A tyrosine on a loop, just ahead of a helix rich in acidic residues, marks the site addressed here on a zinc/iron-chelating domain-containing protein from Fibrobacter. The binder was a 123-residue nanobody, numbered sequentially rather than by an antibody scheme.

Target sequence: MESYREYFPTKAFRVAEMRLATLLRAERDRLDAIAASLGRESAIGPDNLLEELPRIKDFTREYHRLFSEYLEAVLPQQPRPIQCRPACGNCCHHYPMSVEPFELVTLYCDLRGRNDLLDIMEACQVRSSLFSKFFETRRAEGGVPDQMDLDDYAEDKALHDYFSAWNPCPFSDKKGDCTVYPLRPVSCRMYFSETDPKFCTPEHLQTPENDSYIVYLPDSIEDAVYGISEHYALLDLPESYFGGLLAVNRFEGLIGENRE

Starting nanobody: DVQLVESGGGLVQAGGSLRLSCAASGFTFKYYDMYWGRQAPGKGREWVSGIKSGDGSTYYASSVKGRFTISRDNAKNTLYLQMNNLKPEDTALYYCATRHRFRPPGVERPVYWGQGTQVTVSS

Backbone model:
């Protein structure tokens, strides 16, 4: 069974999808032009990252805003209202994957202005190292079906192991609030529950008491996002949240004068 | 929408060869890993082979390794499976597949399947 929810293409859904498609096409055209003017396949690299930061941040904020509008078009179609509430941090114990480079760069620019940046980077290192240990353990165990990619299989298992270890997100405060809520990657915005959030735990996630799900972007929109992210290949950023932020931190000297 | 349309199945004698094709549309083919699966009568669906989008690395079920070759043509948006030295136990409905690219933590990625093409190997 697929782990996403079906929805009907209402007028609200079609408008939200069209707005996302329009934004992504415009950004792709802009990046394609930059890459062409530089005679390379990728528009963004260490050489022009600082110059491009304002536009990257504006695009990312608009992308997140339009994703929120998309969610507003999809969630009311579900059979029951969501039970998720502010300051519920249970799904924040997952290890976020598929975080786009423009999201990482934008968030890092905000983090540079905070007094706790070094504590945050250390916490990201701890989480990234823990996930890597789970991944290597699962990779070494084998037991994957012959025809499957061992790394993909090991990653799925390591994501489960990480959630089971129940580590709070580096951005969760003591009350369960996300200290970077307006800048959360899409990966952190896709989980919903129609049941009591107390069941969004490793013990209950696979039980009948839990009815939680993922809201995916439409396939064509996801494809467009990937095309944009390919323009950042020269930064060599991992697609994971915490590892990605650690990698962006390596460019601190290029963007270091933007502290607030 | 993602569409995967298989062709090239048929009836063949043991020891024979077939080449399956899968025409893909609705996504940027070169960005996606591609797979072949099969389902024999009365059995569950099983994976047969896969090929990665990036470096083109391939992998095979042990039962077909050395006999089957997966390949892709990104310019034609087409996936292939060359099947040599066919055996009666290879008789199955063969499916082309790809996976959802986005990988949210804690859930399996969706798999998109084609309708399948029948391969029947007579003894």
């Amino acid at each position: 069974m697929e782990s996403y929810r079906e929805y009907f293409p209402t007028k609200a859904f079609r408008v939200a999808e069209m707005r996302l498609a329009t934004l992504l096409r415009a950004e792709r055209d802009r990046l394609d032009a930059i890459a062409a003017s530089l005679g390379r396949e990728s528009a963004i690299g260490p050489d022009n990252l600082l110059e491009e930061l304002p536009r990257i941040k504006d695009f990312t904020r608009e992308y997140h805003r339009l994703f929120s509008e998309y969610l507003e078009a999809v969630l009311p179609q579900q059979p029951r209202p969501i039970q998720c509430r502010p300051a519920c941090g249970n799904c924040c114990h997952h290890y976020p994957m598929s975080v786009e480079p423009f999201e990482l760069v934008t968030l890092y620019c905000d983090l540079r202005g905070r007094n706790d940046l070094l504590d945050i980077m250390e916490a990201c290192q701890v989480r990234s190292s823990l996930f890597s240990k789970f991944f290597e353990t699962r990779r070494a165990e084998g037991g994957v079906p012959d025809q499957m990619d061992l790394d993909d299989y090991a990653e799925d298992k390591a994501l489960h192991d990480y959630f089971s270890a129940w580590n709070p997100c580096p951005f969760s405060d003591k009350k369960g609030d996300c200290t970077v809520y307006p800048l959360r990657p899409v990966s952190c915005r896709m989980y919903f529950s129609e049941t009591d959030p107390k069941f969004c735990t490793p013990e209950h996630l696979q039980t009948p008491e839990n009815d939680s799900y993922i809201v995916y972007l439409p396939d064509s929109i996801e494809d467009a996002v990937y095309g944009i992210s390919e323009h950042y290949a020269l930064l060599d950023l991992p697609e994971s949240y915490f590892g990605g932020l650690l990698a962006v931190n390596r460019f601190e000297g290029l963007i270091g004068e933007n502290r607030e | 929408d993602v569409q995967l349309v298989e062709s090239g199945g048929g009836l063949v004698q043991a020891g024979g060869s077939l080449r399956l094709s899968c025409a893909a549309s609705g996504f940027t083919f070169k960005y996606y890993d591609m797979y072949w699966g099969r389902q024999a009568p009365g059995k569950g669906r099983e994976w047969v082979s896969g090929i990665k989008s990036g470096d083109g690395s391939t992998y095979y079920a042990s039962s077909v390794k050395g006999r089957f070759t997966i390949s892709r043509d990104n310019a034609k948006n087409t996936l292939y499976l060359q099947m040599n030295n066919l055996k009666p136990e290879d008789t199955a409905l063969y499916y082309c597949a790809t996976r959802h690219r986005f990988r949210p933590p804690g859930v399996e990625r969706p798999v998109y399947w084609g309708q399948g093409t029948q391969v029947t190997v007579s003894s």

All structures, and the effect of every edit, were inferred from computational predictions rather than measured. Each mutant was built on and compared with the best design so far, called the reference.

## Mutant 1: Y35A+P110K

Introducing Y35A+P110K into the binder increased its predicted affinity. In CDR1, Tyr35 had only grazed target Asp152, and alanine made no lasting contact. In CDR3, Lys110 kept proline's packing against target Tyr4 but not Tyr216. Binder Arg103 meanwhile gained a salt bridge to target Asp156 and packing against Met97 and Leu159, so the benefit may have been indirect. Both edits were kept.

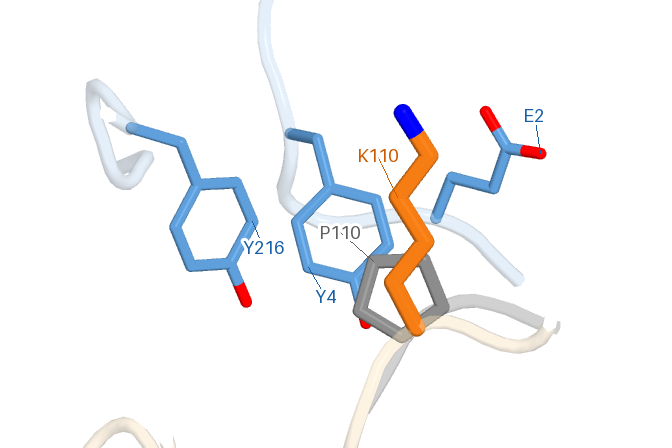
P110K beside target Glu2, Tyr4 and Tyr216, with the old side chain gray, the new one orange and target residues blue. Each close-up shows one of several predicted models, with close polar atoms joined by dashes; the description keeps to bonds found in a majority of the models.

## Mutant 2: R101F+P105S

Scoring R101F+P105S suggested unchanged binding. Binder Phe101 still rested on target Tyr226 but gave up arginine's salt bridge to Glu239. Binder Ser105 preserved the backbone hydrogen bond to target Tyr191 and added a hydrogen bond to His94. These changes may have been minor or may have cancelled, and neither edit was kept.

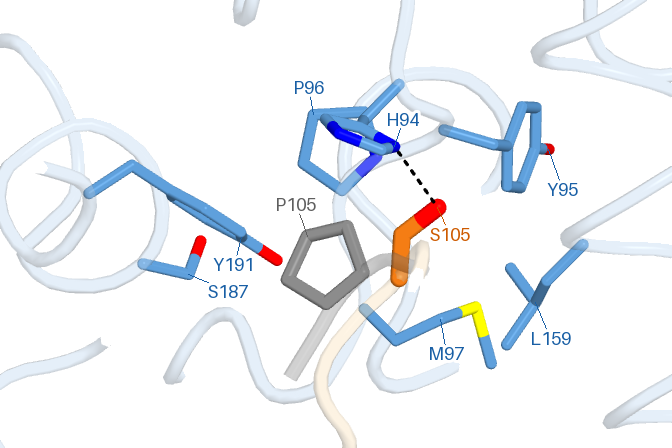
P105S among target His94, Leu159 and Tyr191.

## Mutant 3: F102R

Variant F102R behaved as an improved binder in the prediction. Phe102, in CDR3, had lain against target Ser98, Ser187, Met190 and Tyr216. Arginine still packed against target Ser98 and Met190, while adding salt bridges to Glu100 and Glu222 and hydrogen bonds to Ser187 and the Ser98 backbone. This pocket apparently suited a long hydrocarbon stem with a charged, hydrogen-donating tip. F102R joined the reference.

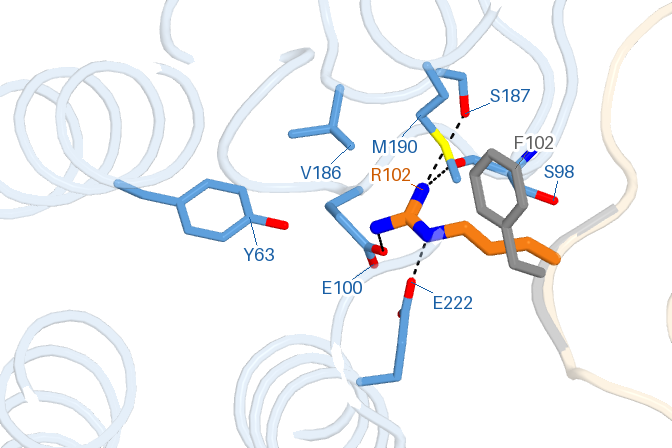
F102R among target Ser98, Glu100, Ser187, Met190 and Glu222.

## Mutant 4: H100R+R103L+K110P

H100R+R103L+K110P was predicted to leave the nanobody binding far less tightly. The mutant could not be placed reliably, so its contacts were unknown. Leucine could not have reproduced the salt bridges from binder Arg103 to target Asp152, Glu155 and Asp156, a plausible cause that the combined edits left unproven. The reference stood.

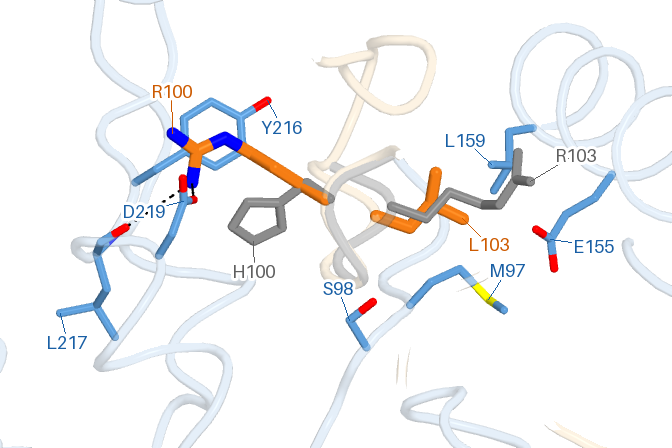
R103L and H100R with target Ser98, Glu155, Tyr216 and Asp219.

## Mutant 5: K52H

Introducing K52H left the computed affinity essentially unchanged. Lys52, in CDR2, had formed salt bridges with target Asp149 and Asp152. Histidine hydrogen-bonded to Asp149 instead, while binder Arg99 took up Asp152, perhaps compensating. The edit was not retained.

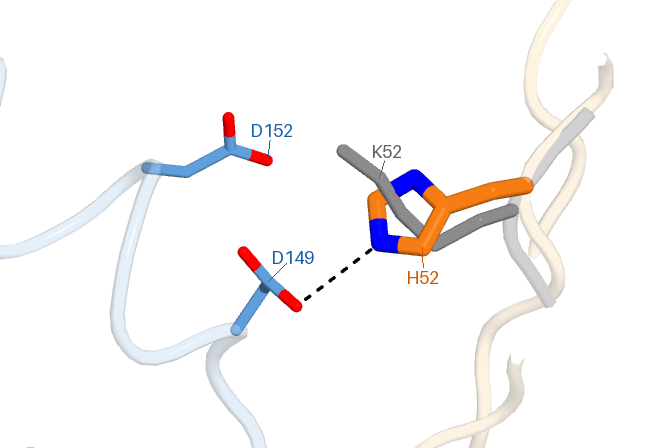
K52H beside target Asp149 and Asp152.

## Mutant 6: S53P+H100R+P104V

Scoring S53P+H100R+P104V suggested better binding. Binder His100 had packed against target Tyr216 and Glu222; arginine stayed on Tyr216 and formed a salt bridge with Asp219. Binder Val104 extended proline's contact with target Ile214 to Tyr191 and Tyr216, a surface well suited to a branched nonpolar side chain. Binder position 53 had no persistent contact before or after. No single edit could be credited, and all three entered the reference.

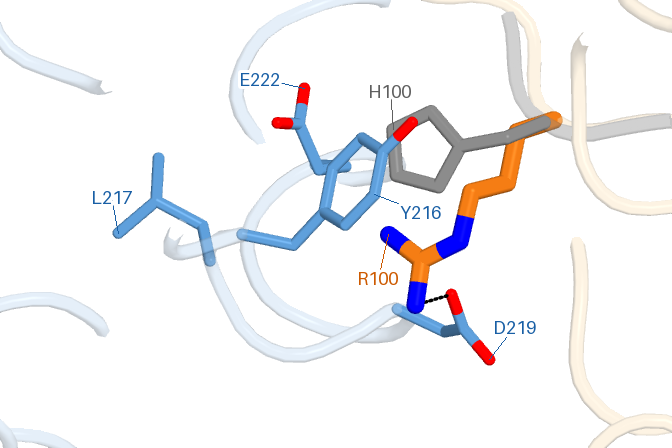
H100R near target Tyr216, Leu217, Asp219 and Glu222.

## Mutant 7: R101S+R103F

Variant R101S+R103F was modelled as a severely compromised binder. Its Ser101 still touched target Tyr226. Its Phe103 retained the backbone hydrogen bond to target Ser98 and packed against Met97 and Leu159, but forfeited the salt bridges to Asp152, Glu155 and Asp156. Nonpolar packing seemingly could not replace charge pairing at this acidic patch. Both edits were discarded.

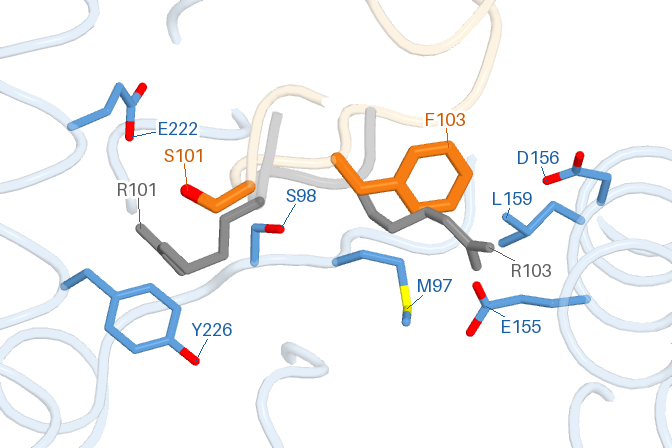
R103F and R101S with target Met97, Glu155, Asp156, Leu159 and Tyr226.

## Mutant 8: R102E+G106W

By prediction, R102E+G106W left the nanobody binding much less tightly. Binder Glu102 lost arginine's salt bridge to target Glu222 and lay near Glu155 and Asp156, where repulsion was likely. Binder Trp106 reached target His94, Tyr191 and Leu205, whereas glycine had made only glancing contacts, and its bulk may also have disturbed the loop. The reference was retained.

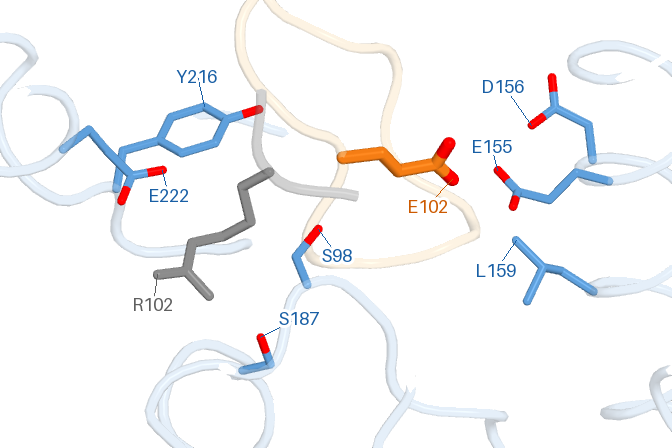
R102E with target Ser98, Glu155, Asp156 and Glu222.

## Mutant 9: Y31M+R100F+R103Q

Introducing Y31M+R100F+R103Q sharply decreased predicted affinity. The edits removed the binder's Tyr31 ring, which had lain against target Tyr226, Gly227 and Glu230, along with the charges facing Asp219 and the patch around Glu155. No trustworthy arrangement of the complex emerged to show which loss mattered most. None of the edits was kept.

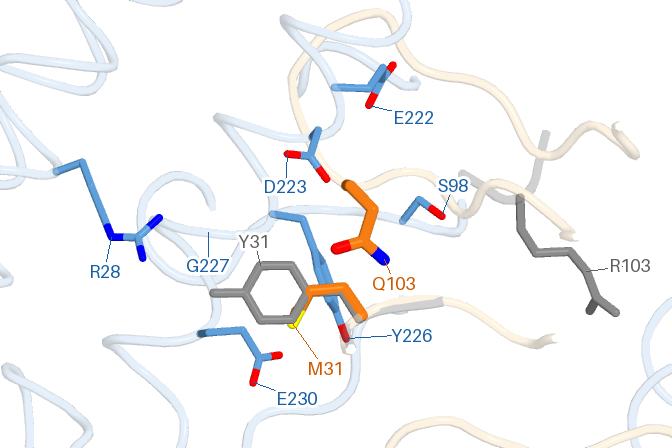
R103Q and Y31M, overlaid on the reference pose, with target Ser98, Glu222, Tyr226 and Glu230.

## Mutant 10: K52R+R103L

Scoring K52R+R103L suggested far poorer binding. Binder Arg52 still paired with target Asp149 but not Asp152. Binder Leu103 left the acidic patch for target Met190 and Tyr216, and its neighbour Arg102 lost its hold on target Ser98. Arg103 may therefore have helped to position the whole loop. The mutant was set aside.

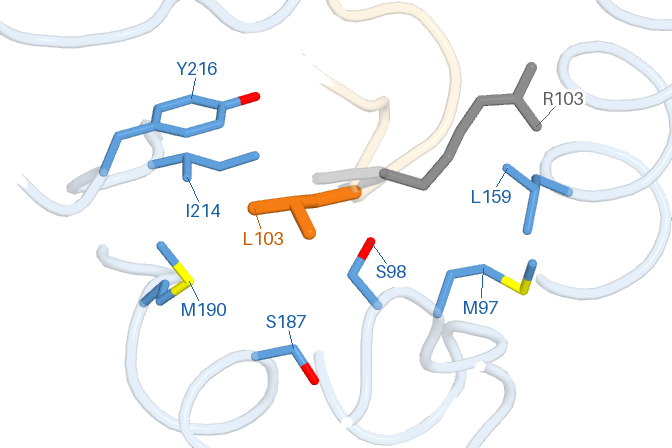
R103L among target Met97, Ser98, Met190 and Tyr216.

## Mutant 11: R100Y+R101K+R102Y

Variant R100Y+R101K+R102Y behaved as a much weaker binder in the model. The new tyrosines packed against target Glu222, among other residues, and binder Lys101 added a hydrogen bond to target Tyr226. However, the salt bridges from binder positions 100 and 102 to target Asp219 and Glu222 were gone. Neutral contacts appeared to be a poor substitute, and the edits were dropped.

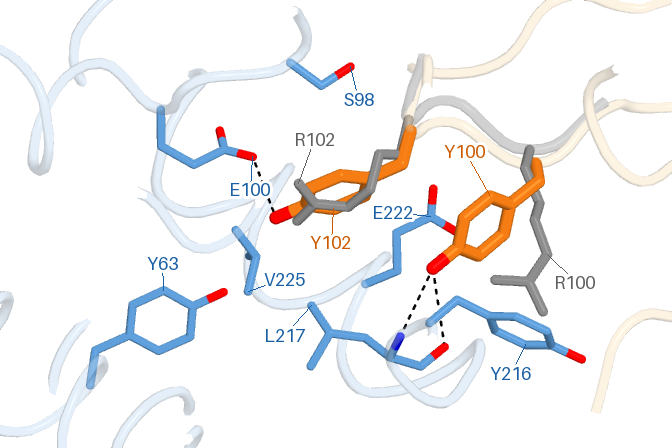
R102Y and R100Y with target Ser98, Glu100, Tyr216, Leu217 and Glu222.

## Mutant 12: R102S+R103Y+G106S

R102S+R103Y+G106S was expected to leave the target far less tightly bound. Both new serines merely brushed the target. Binder Tyr103 moved onto target Ser98, Met190, Tyr216 and Glu222, the former partners of binder Arg102. Neither that pocket nor the acidic patch kept the arginine from these positions, which probably explained much of the decline. The reference stood.

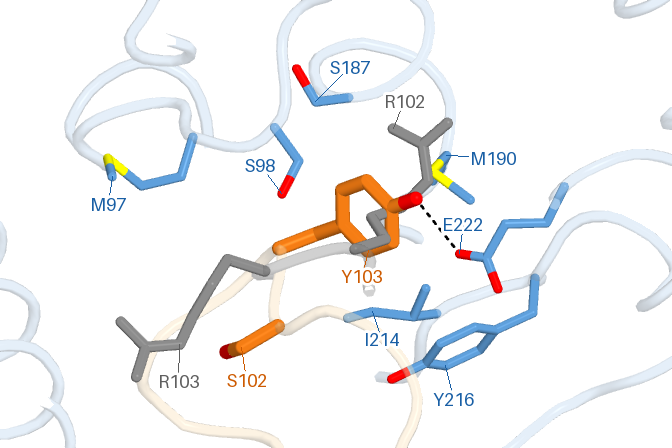
R103Y and R102S among target Ser98, Met190, Tyr216 and Glu222.

## Mutant 13: R101L

Introducing R101L left predicted affinity about the same. Leucine lay against target Tyr226 as arginine had, implying that this contact needed no charge. Binder Arg103 and Arg109 also lost their salt bridges to target Asp152 without evident cost. The edit was not carried forward.

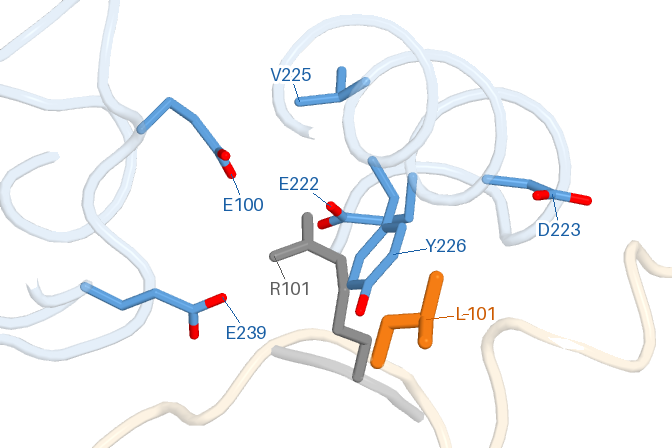
R101L near target Glu222, Tyr226 and Glu239.

## Mutant 14: T28R

Scoring T28R suggested much poorer binding. Thr28, in CDR1, had hydrogen-bonded to target Asp223 through both backbone and side chain. Arginine kept only the backbone bond and, despite a new salt bridge to target Glu230, sat close to the target's own Arg28. The lost bond and local repulsion were the likely causes, showing that even an acidic site can disfavor added positive charge. Threonine was retained.

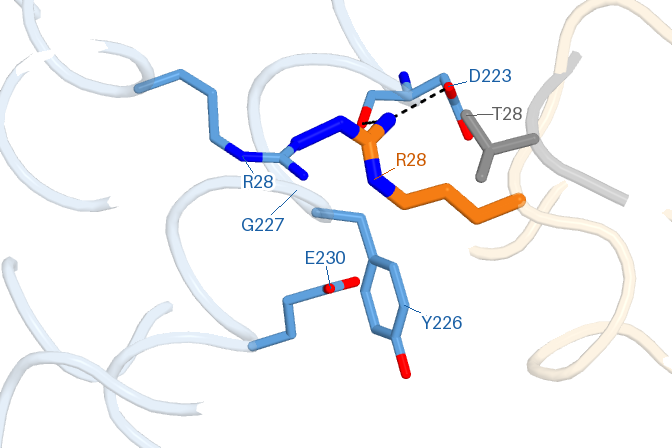
Binder edit T28R beside target Arg28, Asp223 and Glu230.

## Mutant 15: T28V+R101S+V107S

Variant T28V+R101S+V107S was computed to be a greatly compromised binder. Its Val28 resembled threonine in shape but lacked the hydroxyl that had bonded to target Asp223, and its Ser101 scarcely reached target Tyr226. Binder Ser107 kept target Ile214 and hydrogen-bonded to Tyr216, but lost valine's packing against Glu2 and Tyr4. Any of these losses could have contributed, and the edits were discarded.

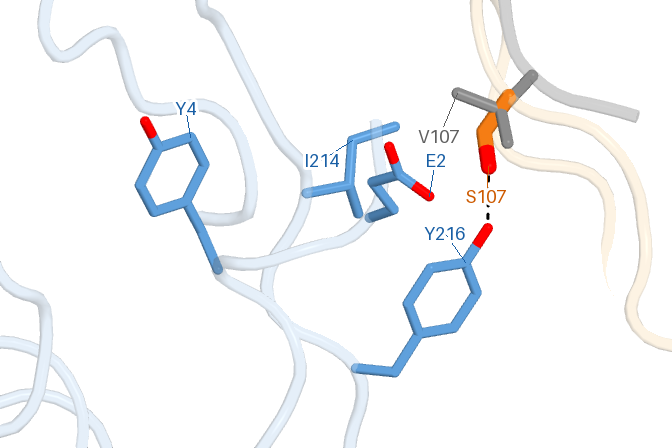
V107S among target Glu2, Tyr4, Ile214 and Tyr216.

## Mutant 16: Y31F+R102Y+P105F

In the prediction, Y31F+R102Y+P105F left the nanobody binding less tightly. Binder Phe31 preserved tyrosine's packing. Binder Tyr102 occupied the pocket without arginine's salt bridge to target Glu222 or hydrogen bond to Ser187, and binder Phe105 lost the backbone hydrogen bond to target Tyr191. The CDR3 edits thus seemed the likelier causes. The reference did not change.

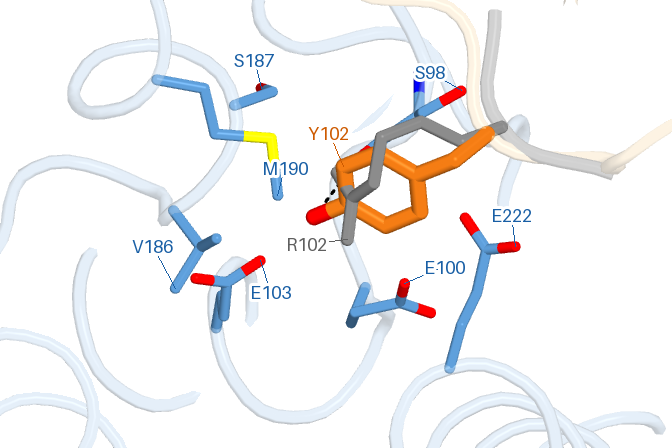
R102Y among target Ser98, Ser187, Met190 and Glu222.

## Mutant 17: R101Q+R103K

Introducing R101Q+R103K decreased predicted affinity. Binder Gln101 remained against target Tyr226. Binder Lys103 kept the charge and the salt bridge to target Glu155, but no longer paired with Asp152 or Asp156. Arginine's broad guanidinium group probably spanned these carboxylates better than lysine's compact amine. Neither edit was kept.

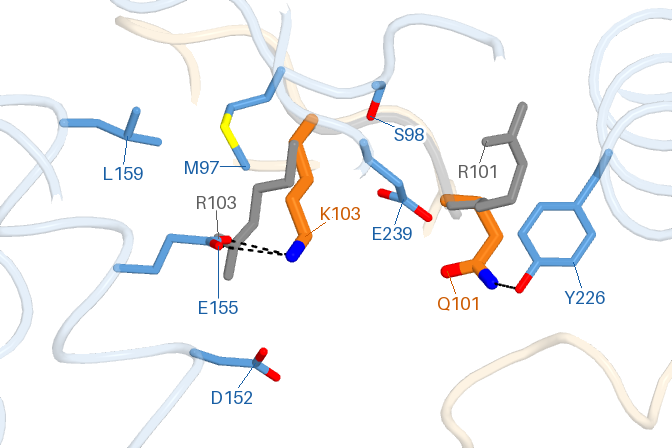
R103K and R101Q with target Met97, Asp152, Glu155 and Tyr226.

## The resulting design

Mutant 6 was the best design overall, carrying Y35A+S53P+H100R+F102R+P104V+P110K relative to the start. It was predicted to bind far better than the starting nanobody, although confidence in its interface was moderate.

Final nanobody: DVQLVESGGGLVQAGGSLRLSCAASGFTFKYYDMAWGRQAPGKGREWVSGIKPGDGSTYYASSVKGRFTISRDNAKNTLYLQMNNLKPEDTALYYCATRRRRRVPGVERKVYWGQGTQVTVSS

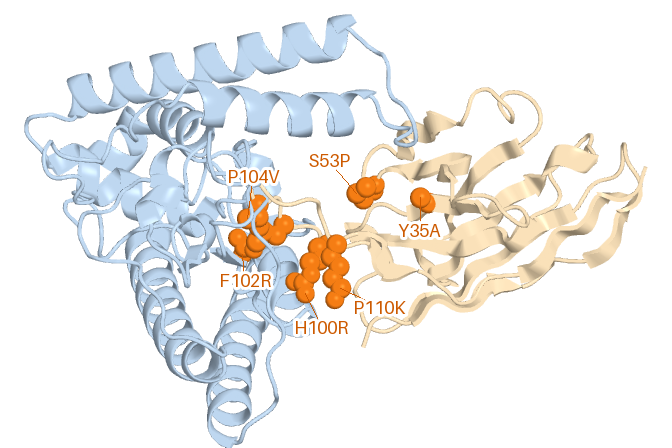
The final complex, with the target pale blue, the binder pale orange and side chains that differ from the start as orange spheres.

## What the target asked of a binder

The predictions favored a CDR3 with arginines matched to particular carboxylates. Binder Arg102, the only improvement isolated by a single edit, served the target pocket of Ser98, Ser187, Met190 and Glu222. Binder Arg103 spanned target Asp152, Glu155 and Asp156, and every mutant replacing it fared worse, though always alongside other edits. Binder Arg100, facing target Asp219, was likewise supported only in combination.

Around these charges, the favored design placed compact nonpolar side chains: Val104 and Val107 against target Ile214 and nearby tyrosines, and Pro105 against target His94. In CDR1, it kept the Thr28 hydroxyl for target Asp223 and an aromatic ring at position 31 for target Tyr226. The binder tolerated leucine at position 101 and histidine at 52.

The changes to avoid, by these predictions, were neutral or acidic residues at binder position 102, any tested replacement of Arg103, including lysine, and a positive charge beside the target's Arg28.